The target is a nucleotidyl transferase domain-containing protein.

Target sequence: MQAVVLVGGEGTRLRPLTLETPKPMIPVMNMPFLERTLRRLKEAGIEDVILPAGYLPEAITSHFGDGSSLGLRVRYVIEETPLGTAGALKNVADFITGPFFVLNGDVLTSLDLRAMLAAHREKGGLGTLHLIRVDDPSAFGCVVHDPDGRISAFVEKPERDKAPTNEVNAGTYLLEREVLDAIPAGRPVSIERETFPQLIAAGRPLYGYTTDDYWIDLGKPEAYLGAHRNVFDGVMPLGLTPDIDGPGRESVPTTAIRPPVFIGNGCAVDSSAVIGPYTVLGDGCSVGAGAVVADSLLWDRVTVDAGARVDAAIVASRARIGAGARIAHGSVIGHDAVIEPGTHVEENARIVAVD

Starting binder sequence: MKKVRYEFSEEQYELFKKMFKLLEEGKEFTEEEKEEFKKFLRILKQYQKFYGKKSEEETIKEVFEAYKKYVKKEEEER

In silico complex, binder last:
């Protein structure tokens, strides 16, 4: 069984994080998100993974190599220009030998891939699409199906009052290889706006697989922070119990901790500091005397100097928060940024290092 | 010694879009729009303070130029 993980896009809504780190490599509970996806695929019995990659591909290829450390075969196809969701699949068609999964590389979900495969085999269709119920379908692709699950219409981003259903495309598919024959080569093609509607219009059997799984697109800082809160609260299971505190928890003074937290390896936290709640420290972070880091995600090697305060913010690798500085909620501090002592960074700021 | 720059978020740009449109219209603000306008002014002051001794005129001009680039790019992505 093969899978294609779509990892495209520059992630502009996650800037400045994505200036140096491609969106699939942003850490979730201190592990690159794509690594979590690849481990899910391995656990589901998928051993052969193809990654069409365009933006900052070295961050992905250097991390995973040929995939052997994960028990996978990982192959990369570099896109020179954006090809869209279906165009990317067509571009890797020569690697595909049978039925295959397609995953959106920026979706965090609790979907059971083995159960989806079983459902696909039971229906015997050309493809099966994961669907989720939402309150407001206007931001998504609505999928209309009969009671048996046979899809009859695919309506991309309808006006709220004209949405035919609250069931939307959740970004995971199981497709027969034959679907690739319906996709023209060499140009941008959207699977949602062209390929699926064309197959439906031709009477080809596509089925919806509707679940109540956790689902979120990690495309915005608010969603990224919220997803971590949901992981800590057990709403999104990542299989981290009992390891939810992280491998570095024992090296940090208990007096500093306000649960829940996740602490990476090699952190140095002063006993008078406060870490948490709902806080992640990446590997090698340093938190000085009297500093407070709450409701926040710190990537690797972040330094929070004495008396500094970081509240509901995201701080990328190697940034330094100067003594007594304050980072207000919703702010994102980019890689290598140095915030001067005493600086007050207001809410929802985006701070980028300048060299 | 500034080693960083301020970038506006998508949320801030959407607020700018709404506020510049309301100012062009010249109508009296609703209570909700008054609260949003206060937030807009806070962002301008934050930007001004972040870069030091910029005048209010310089700040407004720079924010408006950044907003125009944002709108143009958004239209091109359609």

Every structure here is a computational prediction, and every outcome is computed from the modelled interface rather than measured.

Q: Would isoleucine in place of the binder's Phe50 be a gain or a loss for binding?

A: A large predicted loss. In the starting design, our first parent, Phe50 sits on the second helix and rests against the target's Ile351. With isoleucine, the binder cannot be placed on the target with confidence. Both side chains are hydrophobic, so the reach or flat shape of the ring probably matters. Phe50 stays.

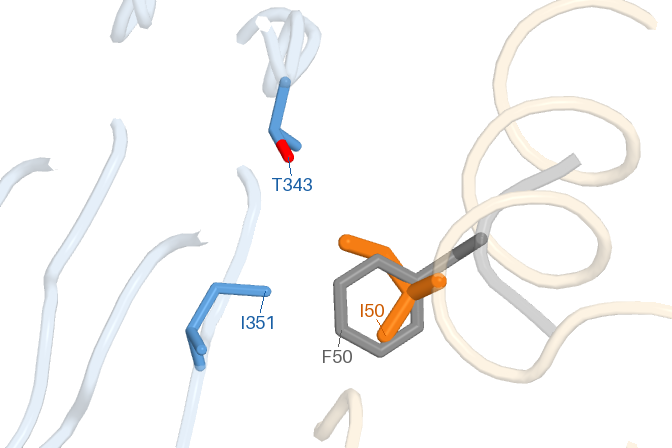
Isoleucine (orange) in place of the binder's Phe50 (gray), with the target's Thr343 and Ile351 (blue). Each close-up shows one of several predicted models, with close polar atoms joined by dashes; some don't hold up in repeat predictions, and the text doesn't count them.

Q: Could lysine in place of the binder's Arg42 boost affinity for the target?

A: Yes, it is predicted to boost binding. Either residue reaches from the second helix to form a salt bridge with the target's Glu347. Elsewhere, the binder's Tyr6 gains contact with the target's Ile351, while its Glu7 loses a salt bridge to the target's Arg15. The benefit may lie in these wider adjustments, since the local contact does not explain it. The Lys42 design becomes the parent.

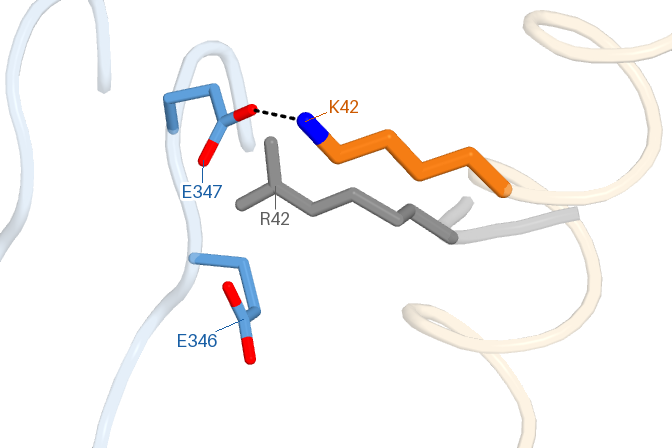
Lysine in place of Arg42, with the target's Glu346 and Glu347.

Q: What is the impact of tyrosine in place of the binder's Lys3 on binding strength?

A: Predicted binding strength decreases. This loop residue, just ahead of the binder's strand, makes a backbone hydrogen bond with the target's Val354, and tyrosine keeps it. The swap trades a flexible, positive side chain for a neutral ring, but the contacts do not show why that hurts. We keep Lys3.

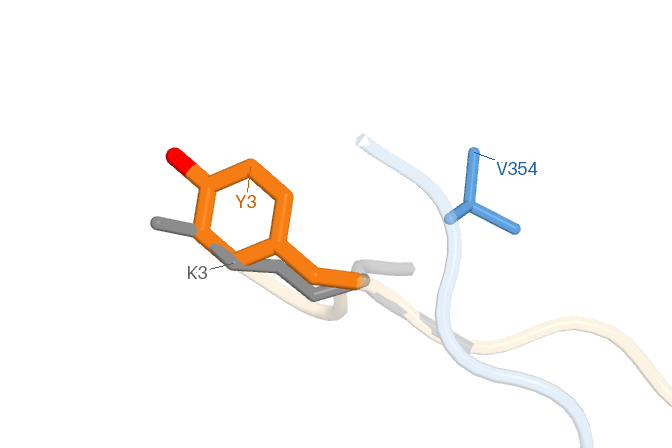
Tyrosine in place of Lys3, with the target's Val354.

Q: Should arginine in place of the binder's Glu7 be considered a downgrade from the parent?

A: Yes, a severe downgrade in the prediction. Glu7 lies on the strand, pairing its backbone with the target's Arg350 and touching Val352. Arginine keeps both interactions and adds packing against the target's Arg15 and Arg350. However, it also brings a positive charge close to Arg15, and repulsion plausibly outweighs the extra contact. The parent is unchanged.

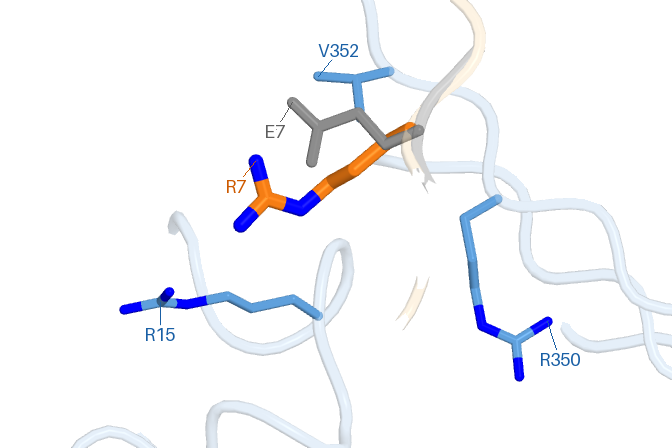
Arginine in place of Glu7, with the target's Arg15, Arg350 and Val352.

Q: Is binding preserved with asparagine in place of the binder's Gln46?

A: Preserved and improved, as modelled. On the second helix, Gln46 leans against the target's Glu346. Asparagine holds that contact and adds a hydrogen bond to the target's Glu347, while the binder's Lys49 now meets Glu346 too. A side chain shorter by one carbon seems to position the amide better against this acidic loop. Asn46 joins Lys42 in the new parent.

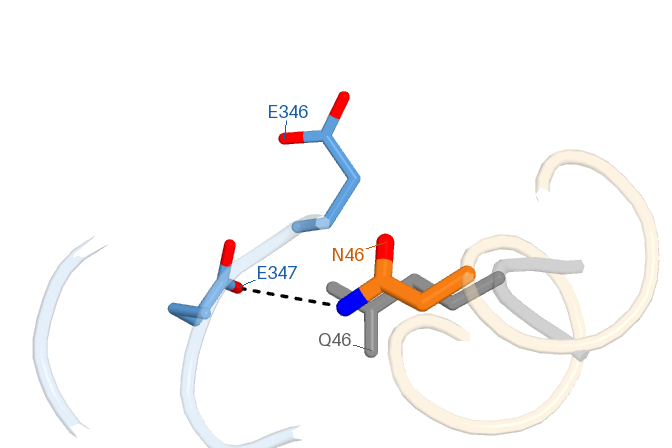
Asparagine in place of Gln46, with the target's Glu346 and Glu347.

Q: If you tried glutamate in place of the binder's Val4, what would you anticipate?

A: A decline in predicted binding. From the strand, Val4 nestles against the target's Ala337, Ile351 and Val352. Glutamate exchanges the Val352 contact for Ala353 and forms hydrogen bonds to the target's backbone at Val338 and Val354. The binder's Arg5 picks up contact with Val352, but its Lys3 and Asn46 lose their hydrogen bonds to the target. The new bonds probably cannot repay those losses and the cost of putting a charge among hydrophobic groups. Val4 remains.

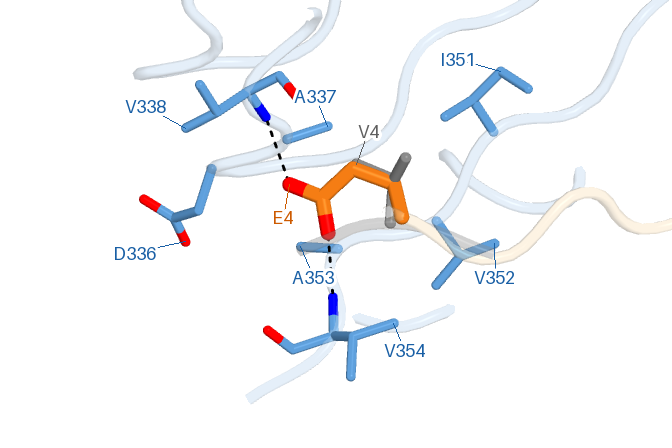
Glutamate in place of Val4, with target residues including Ala337, Val338, Ile351, Ala353 and Val354.

Q: Would phenylalanine in place of that same Val4 be a gain or a loss?

A: A heavy predicted loss. Where valine fits against the target's Ala337, Ile351 and Val352, phenylalanine yields no reliable bound arrangement, so we have no new contacts to read. A reasonable inference is that the ring is too bulky. Taken with glutamate, it suggests a site suited to something both small and nonpolar, and we keep valine.

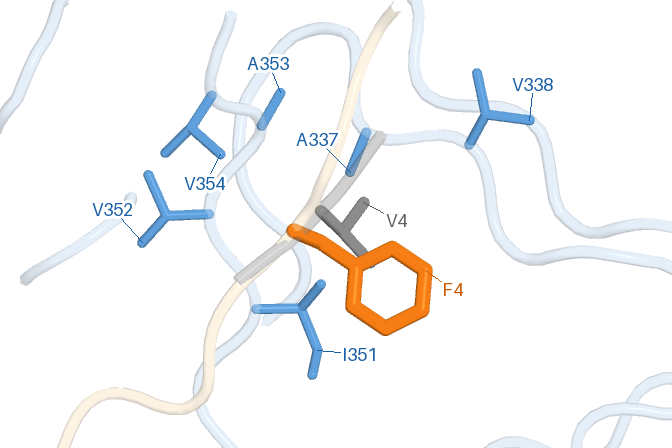
Phenylalanine in place of Val4, with target residues including Ala337, Ile351 and Val352.

Q: Could asparagine in place of the binder's Glu10 strengthen binding?

A: No, binding is expected to stay level. Glu10, on the first helix, touches the target's Thr12 and hydrogen bonds to it. Asparagine retains the bond and shifts its packing to the target's Arg13. The negative charge appears dispensable, but with nothing gained, the parent keeps Glu10.

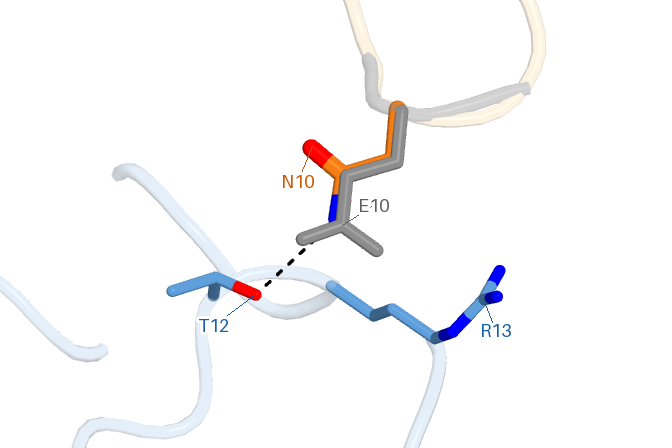
Asparagine in place of Glu10, with the target's Thr12 and Arg13.

Q: How does histidine in place of Glu10 affect the binder's grip on the target?

A: Computed binding strength is essentially unaffected. Histidine moves both the hydrogen bond and the packing from the target's Thr12 to Arg13. This position seems to accept varied polar side chains, perhaps because either neighbor on the target's helix can serve as a partner. Glu10 again stays.

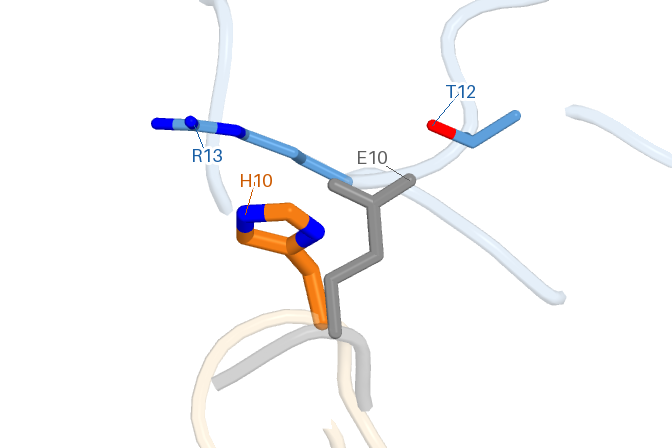
Histidine in place of Glu10, with the target's Thr12 and Arg13.

Q: Should we count leucine in place of the binder's Gln12 as a step down from the parent?

A: Yes, a steep one, by prediction. In the parent, Gln12 extends from the first helix and hydrogen bonds to the backbone of the target's Asn348. Leucine's side chain cannot make that bond, and the design finds no convincing position on the target. The amide may act as an anchor, though an effect on the binder's own fold is also possible. We retain Gln12.

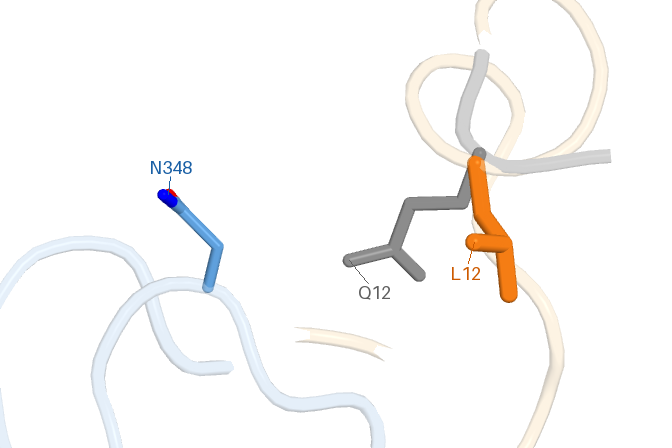
Leucine in place of Gln12, with the target's Asn348.

Q: Is binding preserved with lysine in place of the binder's Arg5?

A: Yes, predicted binding is essentially preserved. This strand residue pairs with the target's Val352 through its backbone. Lysine does the same, keeps the positive charge and adds contact with the target's Val354 to no clear benefit. The backbone pairing is probably what counts here, and the parent stands.

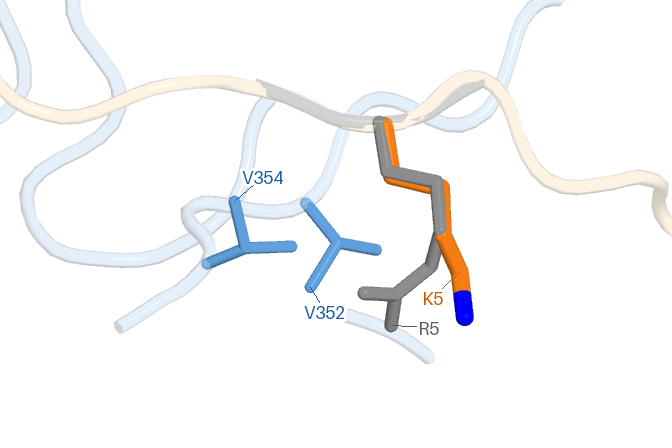
Lysine in place of Arg5, with the target's Val352 and Val354.

Q: What outcome would you expect from glutamate in place of the binder's Phe50?

A: A sharp decline in modelled binding. In the present parent, the ring lies against the target's Thr343, Val345 and Ile351. With glutamate, no trustworthy complex emerges. A carboxylate is likely a poor match for this largely nonpolar patch, and since isoleucine also fares badly, the patch seems to need more than hydrophobicity alone. Phe50 is kept.

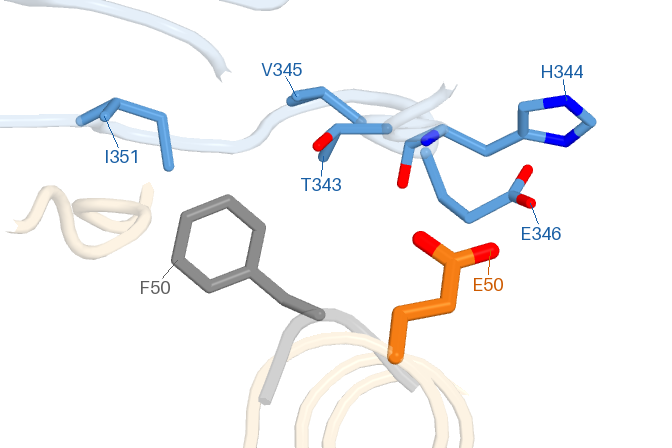
Glutamate in place of Phe50, laid onto the parent's pose, with target residues including Thr343, Val345 and Ile351.

Q: Would arginine in place of the binder's Lys42, restoring the original residue, be a gain or a loss?

A: Neither one, as predicted. Lysine forms a salt bridge with the target's Glu347, and arginine bridges to both Glu346 and Glu347. Lysine's earlier advantage does not reappear now that the binder carries Asn46, which suggests that a swap's value depends on its neighbors. Lys42 stays in the parent.

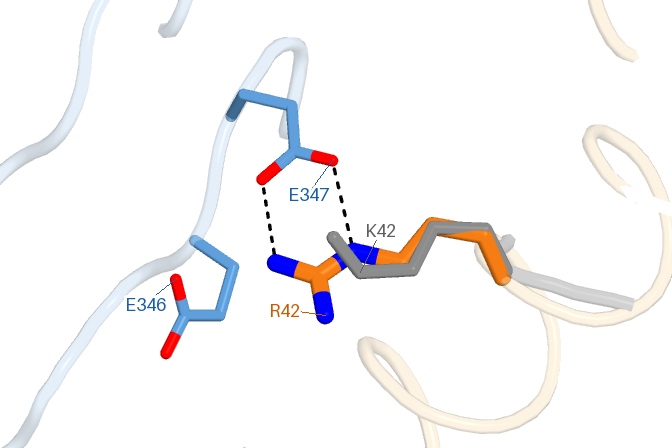
Arginine in place of Lys42, with the target's Glu346 and Glu347.

Q: Could tryptophan in place of the binder's Tyr6 boost affinity?

A: No, it is predicted to reduce binding. Both rings reach from the strand to the target's Ala349 and Ile351. With tryptophan, the binder's Arg5 gains contact with the target's Val352, but its Asn46 loses the hydrogen bond to Glu347, and its Phe50 loses touch with the target's Thr343 and Val345. The larger ring may nudge the second helix away from the target's loop. Tyr6 remains.

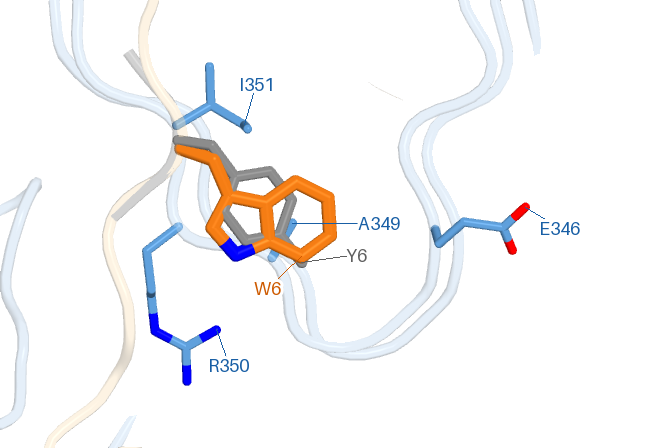
Tryptophan in place of Tyr6, with the target's Glu346, Ala349, Arg350 and Ile351.

The best design overall carries lysine in place of Arg42 and asparagine in place of Gln46. Its interface is modelled with confidence, and its predicted binding is far better than that of the starting design.

Final binder sequence: MKKVRYEFSEEQYELFKKMFKLLEEGKEFTEEEKEEFKKFLKILKNYQKFYGKKSEEETIKEVFEAYKKYVKKEEEER

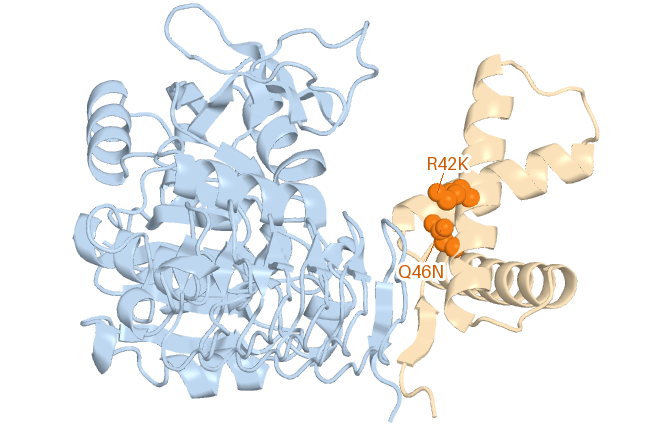
The whole final complex, with the target in pale blue, the binder in pale orange, and the Lys42 and Asn46 side chains as orange spheres.

So what does this target want? The predictions favor a binder whose residues 3 to 7 run alongside the target, pairing backbones with its Arg350, Val352 and Val354. Around the target's Ile351, they favor closely fitted side chains on the binder: a small nonpolar valine at 4, tyrosine at 6 and phenylalanine at 50. Facing the target's loop from Glu346 to Asn348, they favor a hydrogen-bonding glutamine at 12, a short amide at 46 and a positive residue at 42, with the binder's Lys49 supplying a further salt bridge. Binder position 5 accepts either arginine or lysine, and position 10 accepts each polar residue tried.

The predictions argue against a positive charge at binder position 7 near the target's Arg15, negative charge at 4 or 50, extra bulk at 4 or 6, and tyrosine at 3. Giving up the ring of Phe50 or the amide of Gln12 is expected to be especially costly.